Nanobody design against a MoaD/ThiS family protein

The nanobody covers a largely hydrophobic patch of strands and loops on its target, a MoaD/ThiS family protein from Thermoprotei. Charged residues line the edge of this surface, with a helix and the C-terminal tail alongside. All structures and outcomes described here come from a computer model, so they are plausible predictions that no experiment has checked.

Target sequence: MNNFIKIKVRYLGSLSIEITSEEEYTFDQEISLRDLLKKLLERHEKLERVISSKGDLKPGYMMFINEIDYQLIGLDYVFKESSEIVIMPISHGGDI

Starting nanobody: EVQLVESGGGLVQAGGSLRLSCVASGITIERRAMAWYRQPPGNERDWVATIFGRSTIYADSVKGRFTVSRDNAKNTLYLQMNSLEPEDTATYYCWDYEDEIWGQGTLVTVSS

Co-folded model of the target and the binder:
């Protein structure tokens, strides 16, 4: 009952318009970062350019877990507590 | 209104250093997702570095030479550029991911 894990997902930059600015997921059991990314893709088809079907982040994007670069944490990390995930693009050239 | 104003650019010899500043108004930059980009003459804007919270990520071409930091009291983002190369010549821009706002840019010219 008191072991629910809430994961807040924020999308910044162009993703905030294309997908949504934020959303929240609630789990009653542990979930890996890889499996969470697969669920994001299941919910948002437009994330197929951001997340691979294997639950990996594609080139051109950054992701932070509680403000820590996901590359330092790894995709097999299992969430133990409620967390925040932020996903944002690396622009390849902008409007000026 | 949100504004970002870059400064600190100029002419510098290869191997030299510069520190760029981006003063923000209308927002508080503390822990905010922000970035530096650069636009070489005649080319598209390239990503340089991103800061979010206390995390920083750098483009491969600048790793070990450039450092992003911020001074929350001055509401200012910095880019410390060391060991500058002629290929670093560009107009440098500050970017705010949340409001999607660019600064006006500051020109850095690195001579050989």
């Amino acid at each position: 009952m008191n072991n629910f894990i809430k994961i807040k997902v924020r999308y910044l930059g162009s993703l905030s318009i294309e997908i949504t600015s934020e959303e929240e997921y609630t789990f009653d059991q542990e979930i890996s970062l890889r499996d969470l990314l697969k669920k994001l893709l299941e919910r948002h088809e437009k994330l197929e350019r951001v997340i691979s079907s294997k639950g990996d982040l594609k080139p051109g994007y950054m992701m932070f877990i509680n403000e820590i670069d996901y590359q330092l944490i790894g995709l097999d990390y299992v969430f133990k507590e409620s967390s925040e995930i932020v996903i944002m693009p690396i622009s390849h050239g902008g409007d000026i | 209104e949100v504004q970002l104003v870059e400064s600190g650019g100029g002419l510098v010899q290869a191997g030299g250093s510069l520190r760029l500043s981006c003063v923000a108004s209308g927002i508080t930059i503390e822990r905010r997702a922000m970035a530096w980009y650069r636009q070489p003459p005649g080319n598209e804007r390239d990503w340089v570095a991103t800061i979010f919270g206390r995390s920083t990520i750098y483009a491969d071409s600048v790793k070990g030479r450039f450092t992003v930091s911020r001074d929350n009291a001055k509401n200012t983002l910095y880019l410390q550029m060391n060991s500058l190369e002629p290929e670093d010549t560009a107009t440098y821009y500050c970017w705010d991911y949340e409001d999607e706002i660019w600064g006006q840019g500051t020109l850095v010219t690195v001579s050989s």

Residues are numbered sequentially along each chain, not by an antibody scheme. Each mutant is made from and compared with the current lead, the best design so far, which at first is the starting nanobody.

Problem: The nanobody's Arg31 in CDR1 forms a salt bridge with target Glu67. In CDR2, Thr50 touches target Met62, while Ser55 meets target Phe64 and hydrogen-bonds to the Glu67 backbone. What does R31T/T50I/S55R do?

Solution: Predicted binding is much weaker, and the model cannot place the mutant reliably. The missing salt bridge or crowding in CDR2 could be responsible, but the three changes cannot be separated.

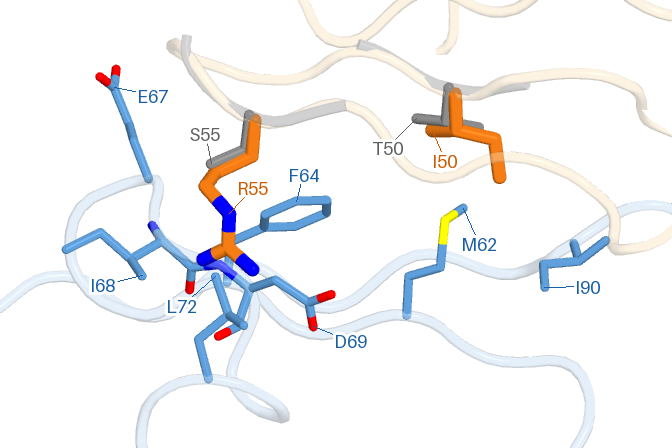
S55R and T50I overlaid on the current lead's pose near target Met62, Phe64 and Glu67, with old side chains gray, new ones orange and target residues blue. The close-ups each come from a single predicted structure, whose polar contacts are dashed; the description keeps to bonds found in a majority of the models.

Problem: In CDR2, Phe52 lies against target Phe64, Glu67 and Val86, and Ile57 against target Met62, Phe64 and Asp69. Tyr97 in CDR3 touches target Leu12 and Met88. How does F52L/I57W/Y97W fare?

Solution: It comes out far behind in the prediction, with no dependable binding arrangement. Two tryptophans may be more bulk than this surface accommodates.

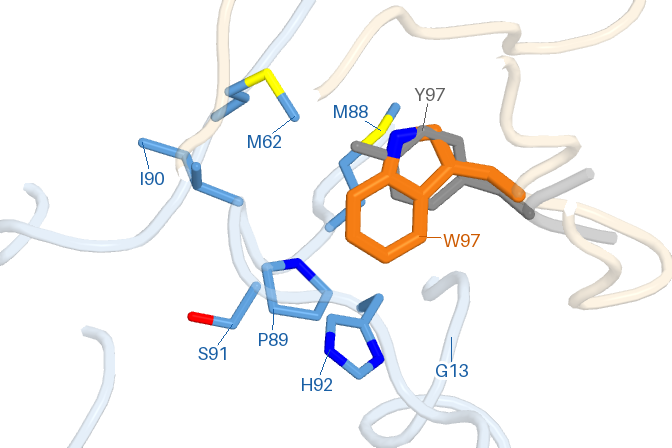
Y97W beside target Gly13, Met62, Met88 and Pro89.

Problem: S55Y/Y97F/E100Y replaces the serine beside target Phe64 and Glu67, the tyrosine on target Leu12 and Met88, and a CDR3 glutamate touching target Gly13. What follows?

Solution: The combination is computed to be strongly unfavorable. Tyr55 hydrogen-bonds to target Asp69, Phe97 to the target's Gly13 backbone through its own backbone, and Tyr100 to the target's Asp95 backbone. These gains may not repay the lost bond to target Glu67 and the lost contact between binder Ile57 and target Asp69.

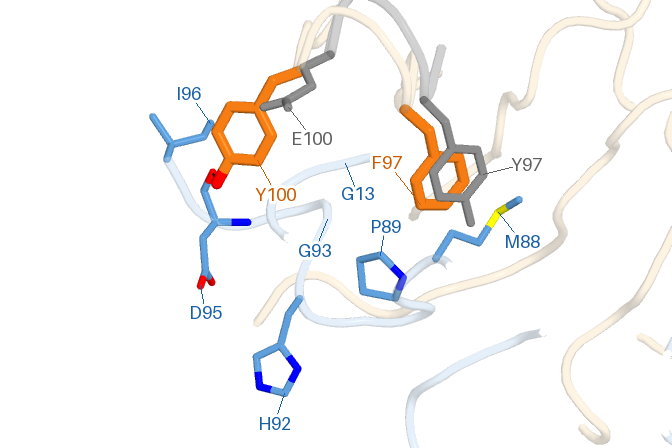
E100Y and Y97F near target Gly13, Met88, Pro89 and Asp95.

Problem: What happens when F52E alone replaces the CDR2 ring that rests against target Phe64, Glu67 and Val86?

Solution: The change is predicted to diminish binding sharply. Glu52 touches target Phe64 and Met88, but its negative charge sits near target Glu67, so repulsion is a likely cause. The nanobody's framework Tyr37 also loses its hydrogen bond to the target's Ser91 backbone.

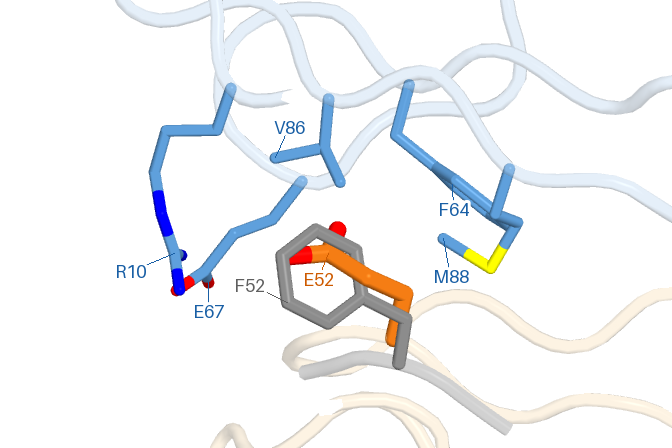
F52E among target Phe64, Glu67, Val86 and Met88.

Problem: In CDR3, Tyr97 touches target Leu12 and Met88, Glu98 forms a salt bridge with target Arg10, and Glu100 meets target Gly13. What is the effect of Y97F/E98D/E100M?

Solution: Predicted binding is stronger, and this mutant becomes the current lead. Phe97 adds contact with target Met62 and a backbone hydrogen bond with Gly13, Asp98 keeps the salt bridge, and Met100 reaches target Ile17. The added nonpolar contact plausibly outweighs the loss of binder Tyr37's bond to target Ser91.

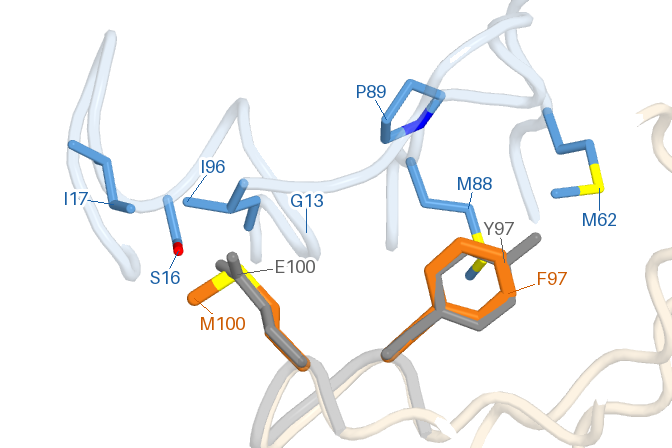
Y97F and E100M with target Gly13, Ile17, Met62 and Met88.

Problem: The nanobody's Phe97 now sits against target Leu12, Met62 and Met88. Does restoring its hydroxyl with F97Y matter?

Solution: Predicted binding is about the same, and the current lead keeps Phe97. Tyrosine gives up target Met62 but retains Leu12, Met88 and the backbone bond with Gly13. This suggests that the previous gain owes more to position 98, position 100 or both.

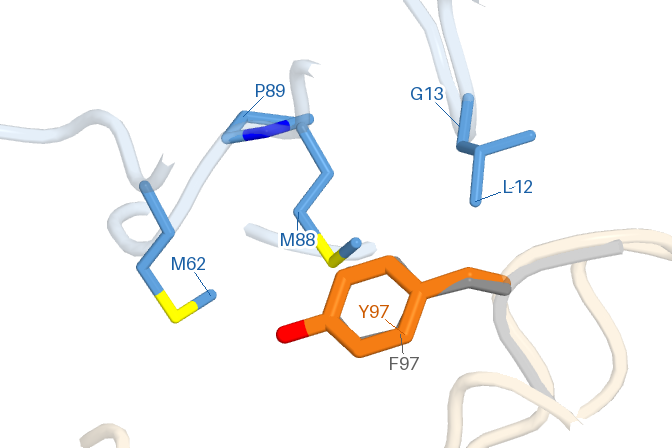
F97Y near target Leu12, Gly13, Met62 and Met88.

Problem: Arg32 in CDR1 has no lasting contact with the target. Binder Ile57 touches target Met62, Phe64 and Asp69, and binder Met100 touches target Gly13 and Ile17. Where does R32N/I57L/M100Q land?

Solution: It comes out roughly level in the prediction and is not kept. Asn32 likewise finds no steady partner, and Leu57 keeps the same neighbors. New hydrogen bonds, from Gln100 to target Ser16 and from binder Ser55 to the target's Asp69 backbone, may offset losing the Ile17 contact and binder Arg31's salt bridge.

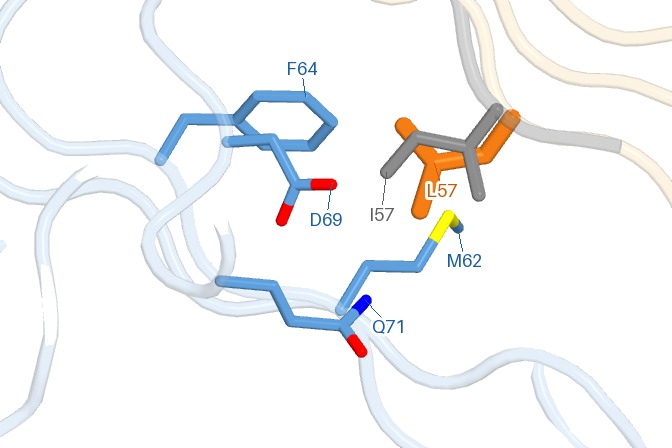
I57L beside target Met62, Phe64 and Asp69.

Problem: The nanobody's Phe52 and Ser55 both meet target Phe64 and Glu67, while its Asp98 pairs with target Arg10. What comes of F52A/S55L/D98V?

Solution: Predicted binding is far weaker, and no trustworthy complex emerges. Removing a ring, enlarging the serine and deleting a charge could each contribute.

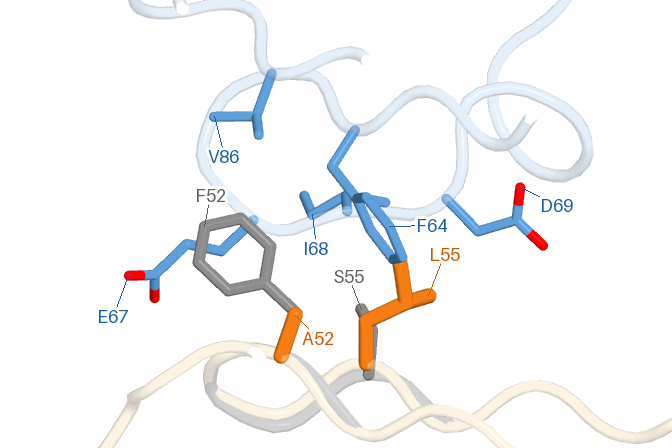
S55L and F52A overlaid on the current lead's pose, near target Phe64, Glu67 and Val86.

Problem: What does M100Q do by itself, replacing the CDR3 methionine that touches target Gly13 and Ile17?

Solution: It is computed to be unfavorable. Gln100 hydrogen-bonds to target Ser16 and the Gly13 backbone but no longer touches Ile17. Bonds that water could also supply may be a poor trade for that nonpolar contact, a cost the accompanying changes perhaps mask in R32N/I57L/M100Q.

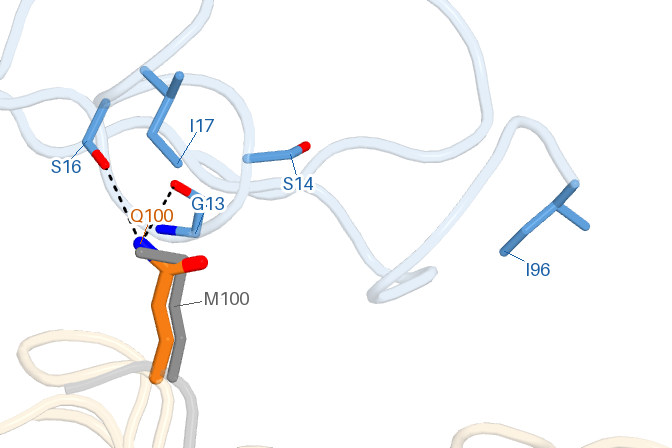
M100Q next to target Gly13, Ser16 and Ile17.

Problem: Ala33 in CDR1 rests its methyl group on target Met88. How does A33S compare?

Solution: This mutant falls far behind in the prediction, and its position on the target is uncertain. One likely reason is the cost of burying a hydroxyl against a hydrophobic surface.

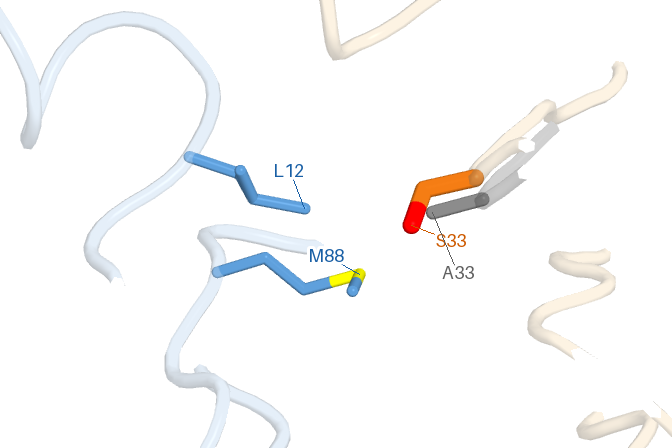
A33S beside target Leu12 and Met88.

Problem: M100Y puts an aromatic ring where the nanobody's methionine meets target Gly13 and Ile17. What is the result?

Solution: The change is predicted to diminish binding greatly. Tyr100 touches target Gly13 and Ser14 but misses Ile17, perhaps because a rigid ring cannot follow the path of a flexible chain.

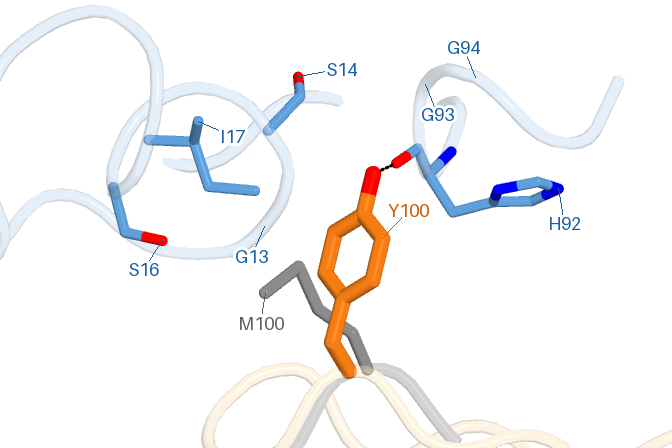
M100Y near target Gly13, Ser14 and Ile17.

Problem: F52L/F97S/D98N replaces the CDR2 ring on target Phe64, Glu67 and Val86, the CDR3 ring on target Leu12, Met62 and Met88, and the partner of target Arg10. How does the prediction respond?

Solution: Predicted binding is essentially unchanged, so the current lead stays. Leu52 still touches target Phe64 and Val86, Ser97 keeps the backbone bond with target Gly13, and both Ser97 and Asn98 meet target Leu12. The salt bridges to target Arg10 and Glu67 both disappear, and the contacts do not explain why these losses cost so little.

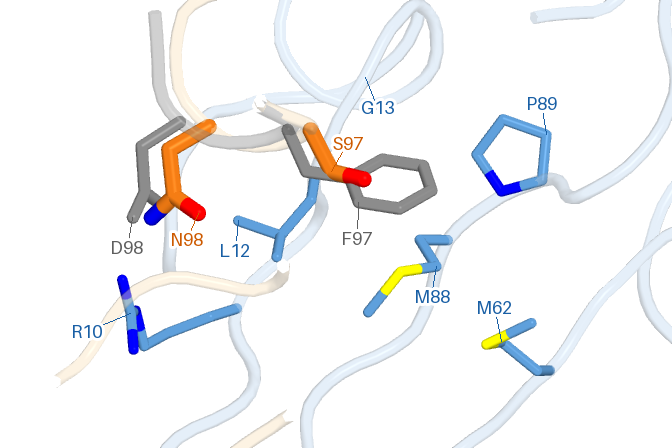
F97S and D98N with target Arg10, Leu12, Gly13 and Met88.

Problem: The nanobody's Phe52 and Ile57 share target Phe64 as a neighbor, and its Met100 touches target Gly13 and Ile17. What does F52Y/I57L/M100Q bring?

Solution: Predicted binding is weaker. Tyr52 adds a hydrogen bond to target Glu84 and Leu57 preserves its contacts, while Gln100 again trades target Ile17 for hydrogen bonds. M100Q is a plausible cause, since it is also computed to be unfavorable alone.

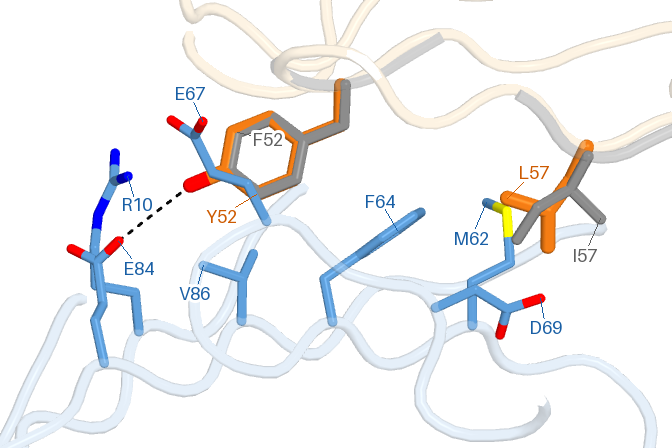
F52Y and I57L among target Met62, Phe64, Glu84 and Val86.

Problem: A33V puts a branched side chain in place of the CDR1 alanine touching target Met88. What happens?

Solution: The change is predicted to boost binding and joins the current lead. Val33 keeps target Met88 and also reaches Leu12. Together with the serine result, this suggests a nonpolar site with a little room to fill.

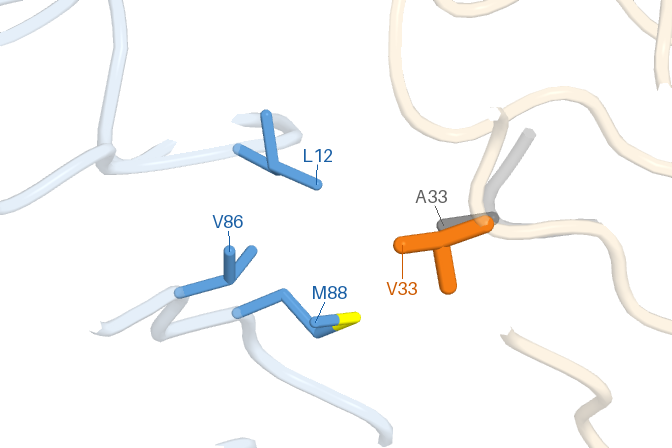
A33V near target Leu12, Val86 and Met88.

Problem: M100L exchanges one hydrophobic CDR3 side chain for another beside target Gly13 and Ile17. How does it fare?

Solution: It comes out behind in the prediction. Leu100 touches only target Gly13. Like glutamine and tyrosine it misses Ile17, so methionine's reach seems to matter as well as its hydrophobicity.

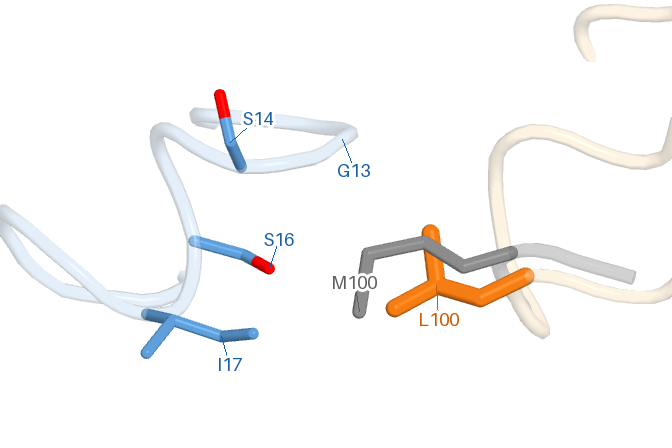
M100L beside target Gly13, Ser16 and Ile17.

Problem: Ser55 in CDR2 touches target Phe64 and hydrogen-bonds to the Glu67 backbone. What is the effect of S55I alone?

Solution: The change is computed to be highly unfavorable, and the model settles on no reliable placement. Isoleucine has no hydroxyl to offer, and its branch close to the backbone may crowd the target loop.

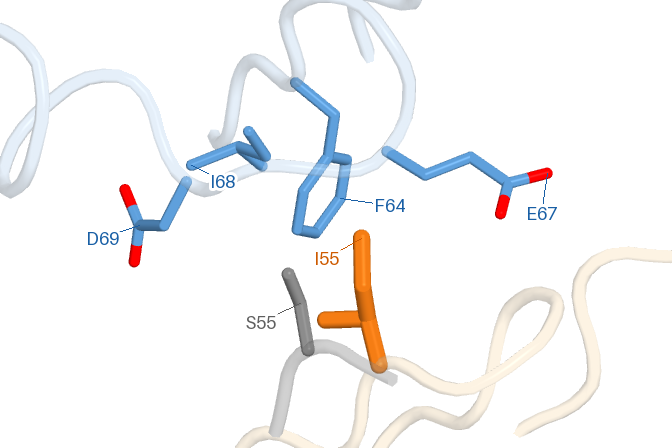
S55I with target Phe64, Glu67, Ile68 and Asp69.

Problem: S55H puts a polar ring in place of that same serine, next to target Phe64 and Glu67. What follows?

Solution: Predicted binding is weaker. His55 touches target Phe64, Asp69 and Leu72, but target Glu67 loses both the backbone hydrogen bond and its salt bridge with binder Arg31. The wider contact apparently does not make up for serine's close fit.

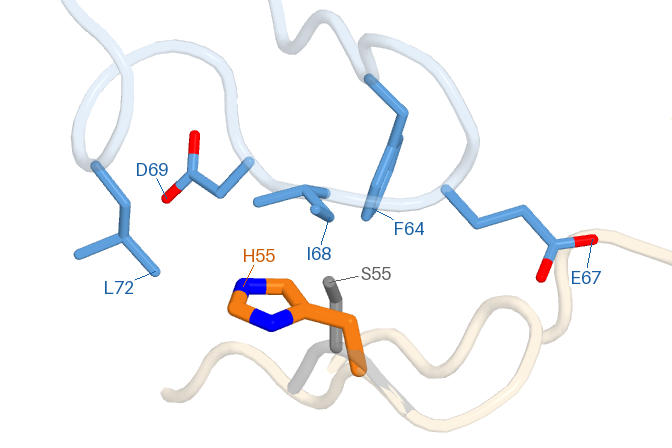
S55H near target Phe64, Glu67, Asp69 and Leu72.

Problem: In the current lead, Thr50 of CDR2 lies against target Met62 and Phe64. What does T50V, which swaps its hydroxyl for a methyl group, do?

Solution: The mutant comes out ahead in the prediction and becomes the current lead. Val50 touches the same two residues, and the nanobody's framework Asp46 gains a hydrogen bond to the target's His92 backbone. A fully nonpolar side chain of similar size probably suits these hydrophobic neighbors better.

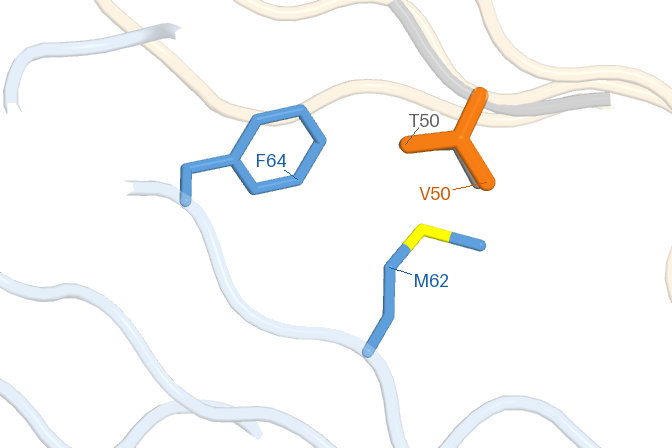
T50V against target Met62 and Phe64.

The best design overall carries A33V/T50V/Y97F/E98D/E100M. Its predicted binding is much stronger than that of the starting nanobody, and its interface is modelled with confidence.

Final nanobody: EVQLVESGGGLVQAGGSLRLSCVASGITIERRVMAWYRQPPGNERDWVAVIFGRSTIYADSVKGRFTVSRDNAKNTLYLQMNSLEPEDTATYYCWDFDDMIWGQGTLVTVSS

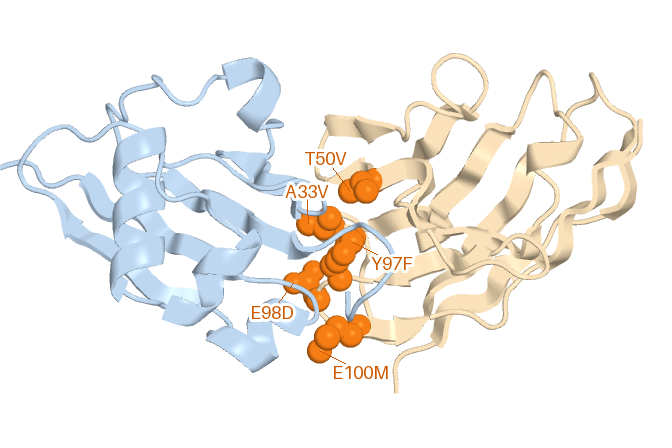
The whole final complex, with the target pale blue, the nanobody pale orange and the side chains that differ from the start as orange spheres.

The predictions favor a binder that covers target Leu12, Met62, Phe64, Val86 and Met88 with nonpolar side chains: valines at binder positions 33 and 50, supported by Phe52, Ile57 and Phe97. At the edges they favor a small serine at 55, bonded to the target's Glu67 backbone, and a flexible methionine at 100 that reaches target Ile17. Framework residues, including Tyr37, Asp46, Trp47 and Trp102, hold the target's tail.

Position 97 appears more tolerant, perhaps because its bond to target Gly13 uses the backbone. Binder Arg31 and Asp98 supply salt bridges, though one mutant stays level without them. The changes to avoid, according to the predictions, are a hydroxyl at 33, a negative charge at 52, larger side chains at 55, and replacements at 100 that lose touch with target Ile17.